Mutating a nanobody against a DNA-binding protein

The starting design is a nanobody that sits against helices and neighbouring loops of its target, a DNA-binding protein. All structures and binding effects here are computed; none is measured.

Target: MAVTNDELREEFSELGVQILDEVGDLKDKLDQKHHVWKRAEKVAEHFDVSLGSVKSWKRQGLITGYKHDKIVIYDITAIERELFQVTK

Starting nanobody: QVQLQESGGGLVQAGGSLRLSCVASGRSLADSFNVWFRQAPGKERKFVAAIYGEEPTIAESVKGRFTISRDNAKNTVHLQMNSLKPEDTAVYYCHSANLETKEHYWGKGTQVTVSS

Predicted starting complex, target first:
């Protein structure tokens, strides 16, 4: 049973994607400086709240959005410490 | 001294209801960000609900079952818990943050146990 050139190409492509994902994860860990920067949707997932709740928190001045390359990102680490005082 | 005290926990059958109260002494809750957290054994503390001003926030996992309110006259925050499930079993903690002074206060927690 011979492996075709197309099957080999597919296997290398899948391996390449897996390697790129793993390298990306490692780079994120190495670049982390005690802060986790995410867009509002990921902030909502992190706190188990709706996107509307995150936007309401921003509007009320409870959290701060930072503009970066025309998107708004949030410092989850700062939110946890300053708003919720997560120490456990 | 500022203290928060939770009450209203206990043992309840699945489908039942409990109303938790968090009474503050020494400081008004009206201008604070007030939060309920819960922590199941061996698990991380999880957000349940918050209230700031007149706007509540409810965790998606309990939305439709839990509500939060504040009674400024009694300096008390309430968590109404309906349609309780065994997975709601946890110690429930009251937390208050005064954003102007940067002061944070925690209660000691109240146990909620939901039996199947």
């Amino acid at each position: 049973m011979a492996v075709t050139n197309d099957e080999l190409r597919e296997e290398f492509s899948e391996l390449g994607v897996q390697i790129l994902d793993e390298v990306g994860d490692l780079k994120d860990k190495l670049d982390q400086k005690h802060h986790v920067w995410k867009r509002a949707e990921k902030v909502a997932e992190h706190f188990d709240v709706s996107l509307g709740s995150v936007k309401s928190w921003k509007r009320q001045g409870l959290i701060t959005g930072y503009k970066h390359d025309k998107i708004v990102i949030y410092d989850i680490t700062a939110i946890e410490r300053e708003l919720f005082q997560v120490t456990k | 001294q500022v203290q928060l005290q939770e009450s209203g926990g206990g043992l309840v059958q699945a489908g039942g209801s409990l109303r938790l109260s968090c009474v503050a002494s020494g400081r008004s809750l009206a201008d604070s960000f007030n939060v309920w957290f819960r922590q199941a054994p061996g698990k991380e503390r999880k957000f349940v609900a918050a209230i700031y001003g007149e706007e509540p926030t409810i965790a998606e996992s309990v939305k439709g079952r839990f509500t939060i309110s504040r009674d400024n006259a009694k300096n008390t925050v309430h968590l109404q818990m309906n349609s309780l499930k065994p997975e709601d079993t946890a110690v429930y903690y009251c937390h208050s943050a005064n954003l102007e002074t940067k002061e944070h206060y925690w209660g000691k927690g109240t146990q909620v146990t939901v039996s199947s």

Numbering runs sequentially along each chain, not by an antibody scheme. Binder F33, V35, F37, F47 and H95 surround target F84. The binder's CDR2 loop lies along target S56 to L62, its E60 and S61 hydrogen-bond to target D48, and its CDR3 meets target E82 to Q85. Mutations are always in the binder, and each candidate is compared with the baseline, the best design so far.

1. E55V/I58L/A59L replaces a glutamate that bonds to target S56 and R59, plus two residues beside target D48. True or false: binding falls below the baseline. Prediction: True, far below. V55 only rests against target Q60, and binder S61 loses its hydrogen bonds to target D48. Either polar loss could matter.

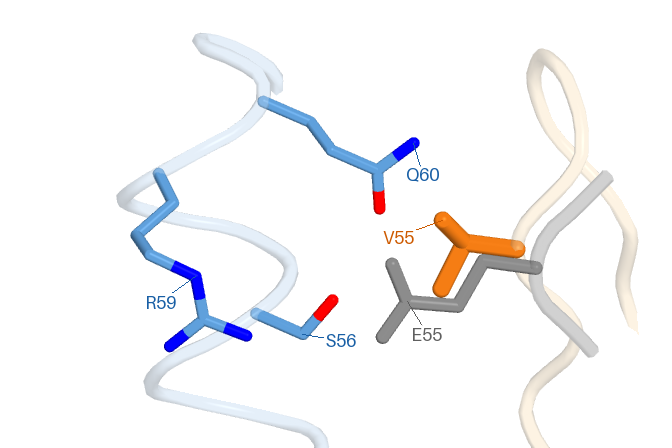
E55V beside target S56, R59 and Q60, with the old side chain gray, the new one orange and target residues blue. These views use one predicted model apiece and draw its polar contacts as dashes; a bond that most other predictions lack is treated as absent in the text.

2. F33Q/Y52H/L99F changes residues that all touch target L62 and between them reach target Q60, L83 and F84. What does this do to binding? Prediction: It becomes much weaker. No reliable bound arrangement emerges, so contacts cannot explain why.

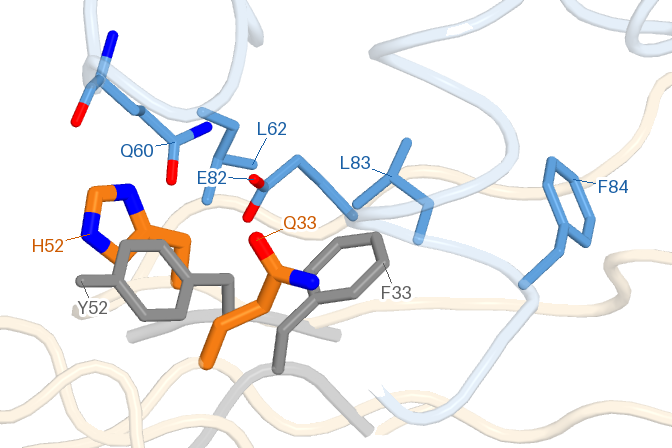
F33Q and Y52H with target Q60, L62, L83 and F84.

3. V35T alters a valine lying against target F84. Is binding diminished? Prediction: No, it is enhanced, and V35T joins the baseline. T35 keeps that contact, binder H95 gains a hydrogen bond to the target F84 backbone, and binder F37 and W106 reach target V86. A similarly sized but more polar residue may let this target segment settle closer.

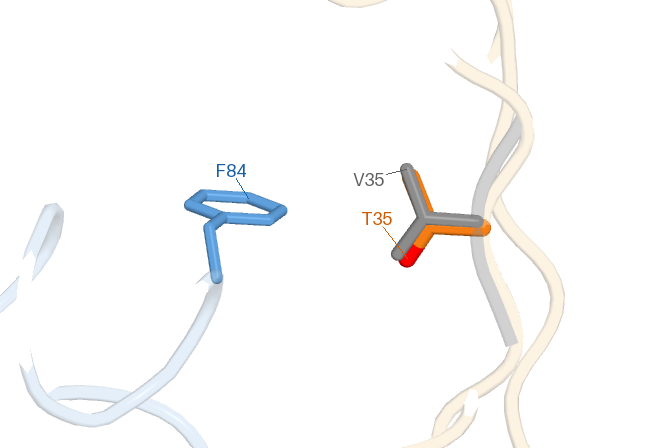
V35T beside target F84.

4. G53L adds a side chain where glycine has no lasting target contact. Would you expect it to destabilise the complex? Prediction: No, stability likely stays about the same. Leucine finds no steady partner either, and is not kept.

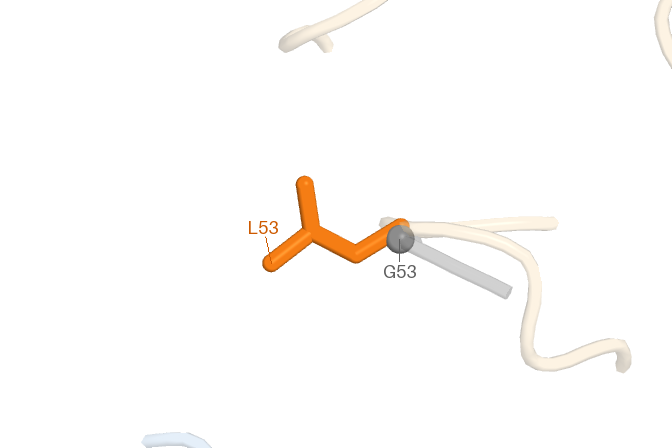
G53L, with no target residue near enough to draw.

5. F33M/Y52H/H95V replaces residues covering target Q60, L62, L83 and F84. True or false: this candidate binds less well than the baseline. Prediction: True, by a wide margin. M33 and H52 keep their predecessors' partners, but V95 only grazes target F84, without the backbone hydrogen bond, and binder W106 loses its bond to target Q85. A looser hold here is plausible, though no single mutation can be blamed.

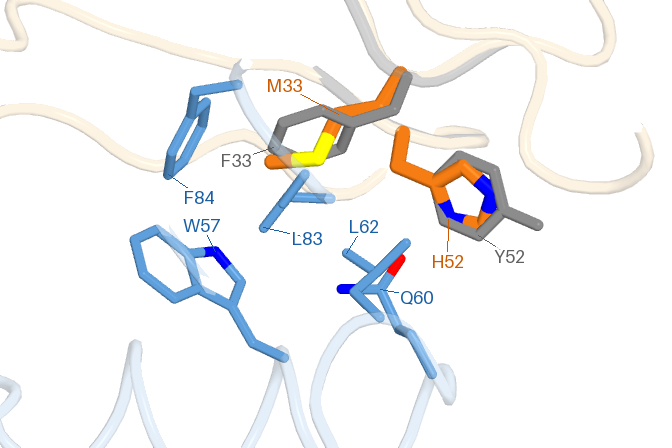
F33M and Y52H with target Q60, L62, L83 and F84.

6. Y52E/E55N/I58M changes the tyrosine on target Q60 and L62, the glutamate bonded to target S56 and R59, and a marginal isoleucine. What is the consequence for binding? Prediction: It weakens greatly. All three new residues merely brush the target, suggesting that lost aromatic packing and charge pairing go uncompensated.

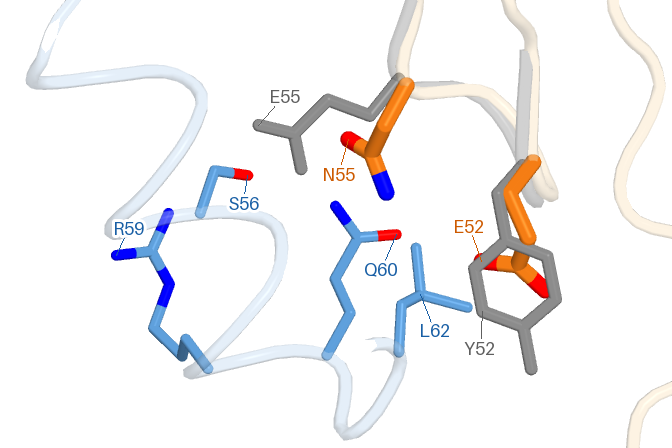
E55N and Y52E with target S56, R59, Q60 and L62.

7. H104Y replaces a histidine that bonds to the target E82 backbone and touches target L83 and Q85. Is binding reduced? Prediction: Yes. Tyrosine keeps the bond but leaves target L83, while binder W106 loses its bond to target Q85 and binder F37 leaves target V86. The larger ring may displace this segment.

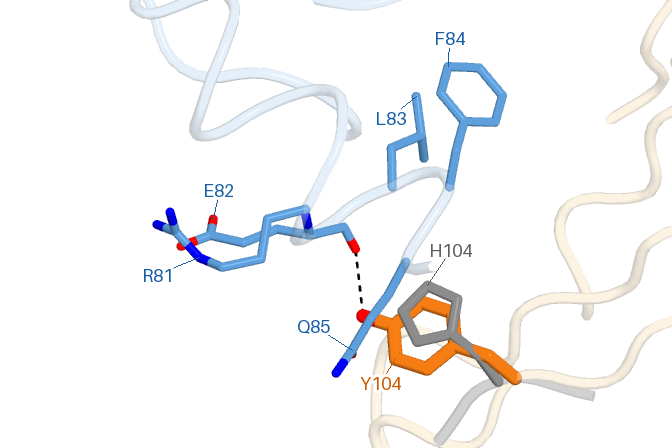
H104Y beside target R81 to Q85.

8. L99F enlarges a leucine resting on target L62. Should this destabilise the complex? Prediction: Yes, it likely does. Phenylalanine keeps that contact and adds target L83, so the contacts leave the decline unexplained.

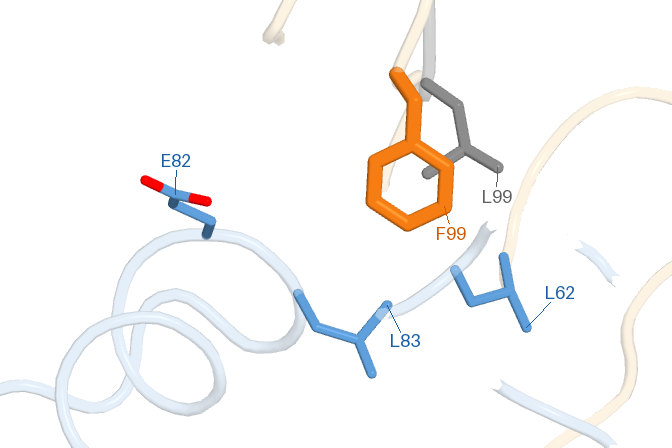
L99F with target L62, E82 and L83.

9. F33Y adds a hydroxyl to the ring nestled among target L62, L83 and F84. True or false: the nanobody no longer binds as well. Prediction: True, it binds far less well. The partners are unchanged, so the likely cost is burying a polar group among hydrophobic side chains.

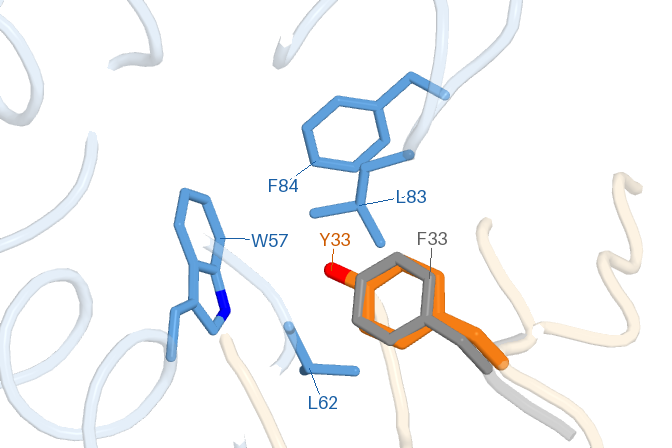
F33Y among target W57, L62, L83 and F84.

10. A59Y replaces an alanine set against target D48. How does binding respond? Prediction: It becomes far weaker. The nanobody cannot be placed with confidence; perhaps this spot has no room for a ring.

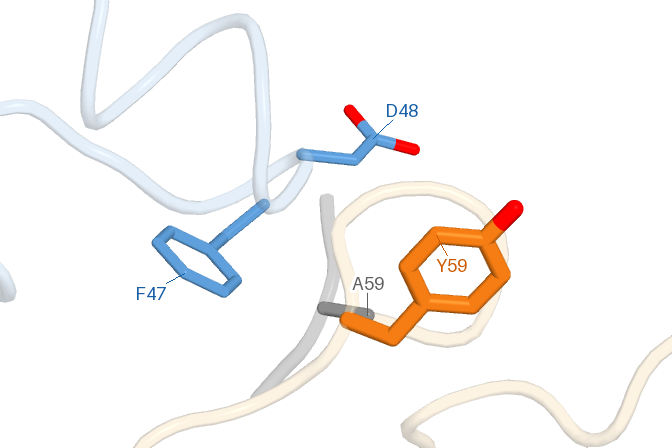
A59Y beside target F47 and D48.

11. A97L extends an alanine that scarcely reaches target L83. Is binding diminished in this variant? Prediction: No, it is enhanced, and A97L is carried forward. Leucine now sits against target L83, probably filling a hydrophobic gap and outweighing the loss of binder H95's bond to the target F84 backbone.

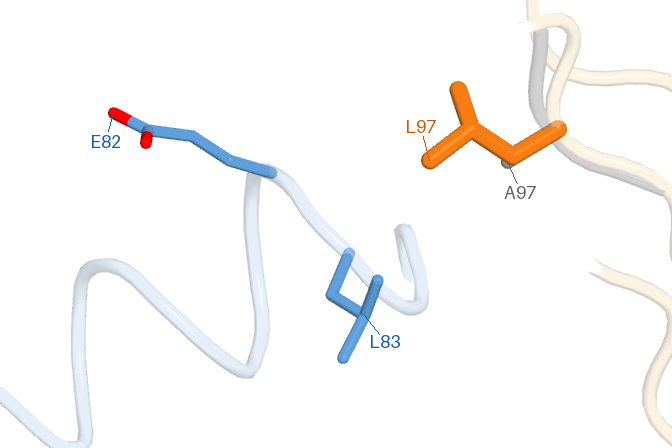
A97L beside target E82 and L83.

12. G53L returns on the new baseline, where the glycine still lacks a steady partner. Would you expect a less stable complex? Prediction: No, stability is likely much the same. Binder E55 gains a hydrogen bond to target Q60, but leucine stays out of the interface and is not kept.

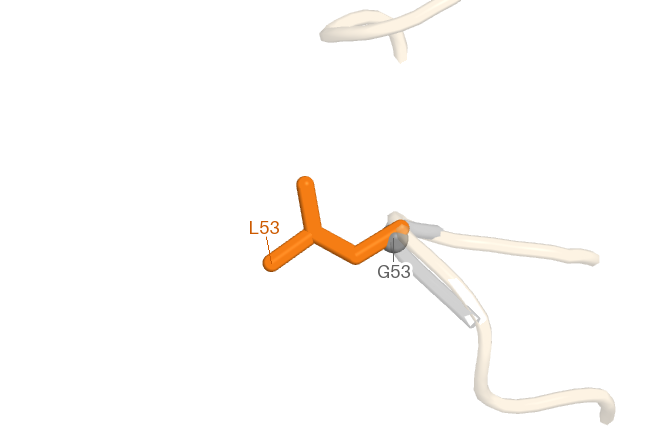
G53L, again with no target residue close enough to show.

13. S32D puts a charge on a CDR1 position with no consistent target contact. True or false: binding suffers. Prediction: False; the candidate binds about as well. Aspartate also fails to engage the target, which probably explains the tolerance. The baseline stands.

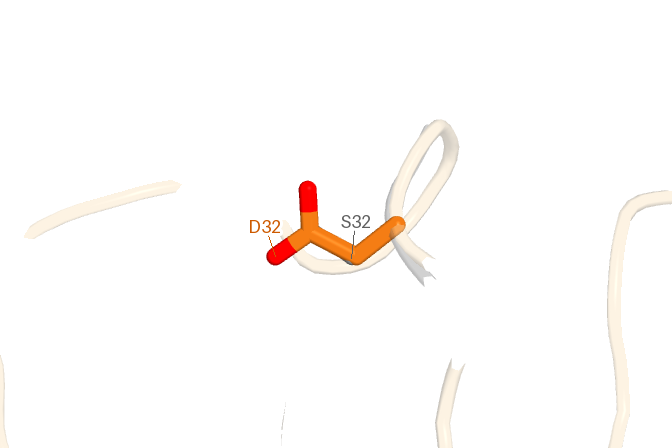
S32D, with no target residue within drawing range.

14. T35L enlarges the threonine touching target F84. What follows for binding? Prediction: It weakens. Leucine keeps the contact, but binder F33, F37 and F47 lose target F84, V86 and W57, respectively. The extra bulk seems to wedge the surfaces apart.

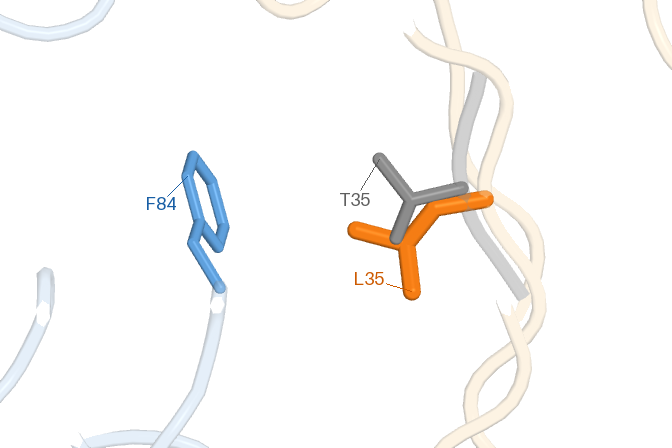
T35L beside target F84.

15. Y52W/A59I/L97F enlarges residues that touch target Q60, L62, D48 and L83. Is binding diminished? Prediction: Yes. Those contacts persist and W52 adds a hydrogen bond to target Q60, though binder E60 leaves target S50. Crowding is possible, but the contacts give no clear cause.

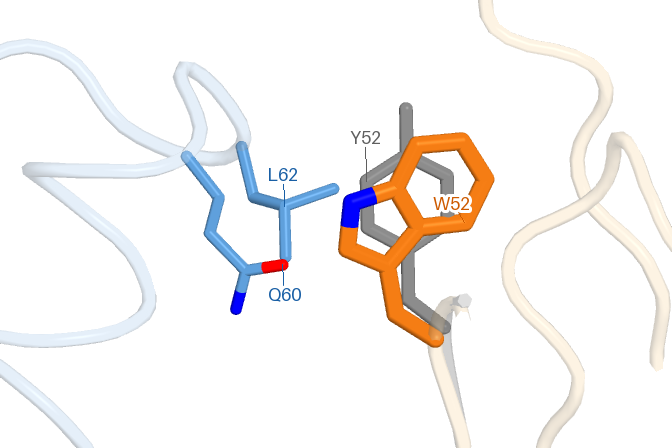
Y52W with target Q60 and L62.

16. T35V/E55R/L99A alters the threonine on target F84, the glutamate paired with target R59 and the leucine on target L62. Would this destabilise the complex? Prediction: Yes, it likely would. R55 still bonds to target S56 but brings positive charge near target R59, A99 loses contact, and V35 undoes an earlier gain. Each may contribute.

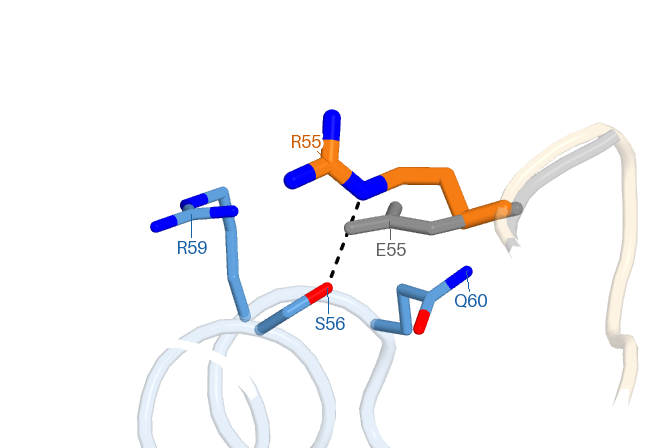
E55R beside target S56, R59 and Q60.

17. E55G/T57Y/L99M changes that same glutamate and leucine, plus a threonine that touches target V49 and bonds to target W57. True or false: binding drops below the baseline. Prediction: False; it improves, and all three mutations are kept. Y57 lies along target S53, S56 and W57 and hydrogen-bonds to target S56 and Q60, while M99 stays on target L62. G55 has no steady contact, but binder E54 takes over the bonds to target S56 and R59. Glycine's flexibility may permit this rearrangement, though the credit cannot be divided.

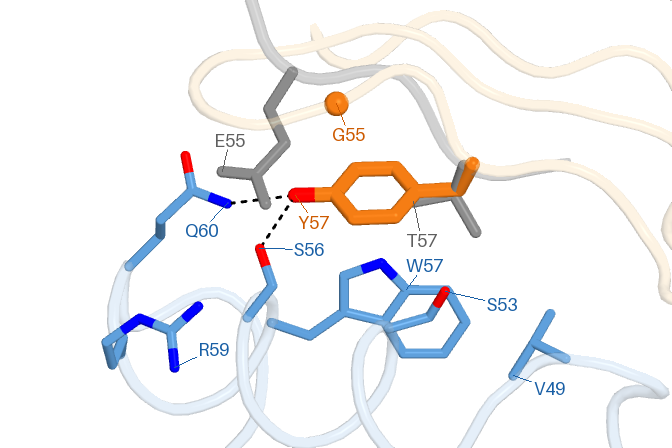
T57Y and E55G with target S53, S56, W57, R59 and Q60.

18. Y57T/L97G/M99L replaces the tyrosine lying along the target helix and the residues on target L83 and L62. What consequence does this have for binding? Prediction: It becomes much weaker. T57 returns to target V49 and W57, G97 loses target L83, and L99 keeps target L62. The two shortened side chains probably share the cost.

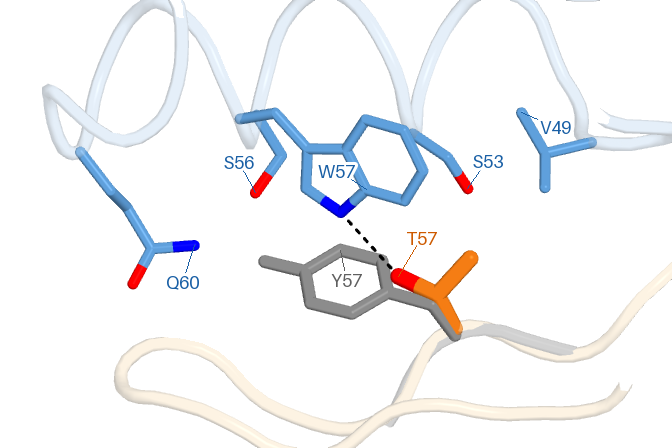
Y57T with target V49, S53, S56, W57 and Q60.

The best design is candidate 17, carrying V35T/E55G/T57Y/A97L/L99M. Its interface is modelled with confidence, and it is predicted to bind far better than the starting nanobody.

Final sequence: QVQLQESGGGLVQAGGSLRLSCVASGRSLADSFNTWFRQAPGKERKFVAAIYGEGPYIAESVKGRFTISRDNAKNTVHLQMNSLKPEDTAVYYCHSLNMETKEHYWGKGTQVTVSS

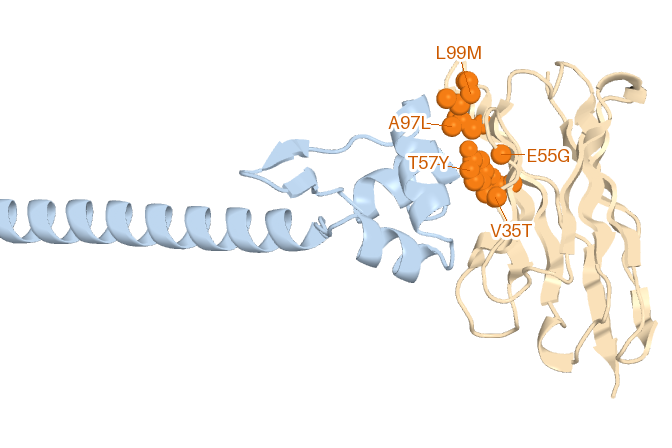
The final complex, with the target pale blue, the binder pale orange and side chains that differ from the start as orange spheres.

The predictions favor a closely fitted, largely hydrophobic surface over target L62, L83 and F84. On the binder, that means phenylalanine at 33, a compact threonine at 35, leucine at 97 and leucine or methionine at 99, with H95, H104 and W106 supplying hydrogen bonds around them. Along target S53 to Q60, they favor binder Y57 and G55 as a combination, with Y52 retained and a glutamate able to reach target R59. Beside target D48, they favor a small residue at binder 59, with E60 and S61 keeping their hydrogen bonds. They disfavor a hydroxyl on the ring at binder 33, extra bulk at 35, 59 or 104, phenylalanine at 99 and, less certainly, positive charge facing target R59.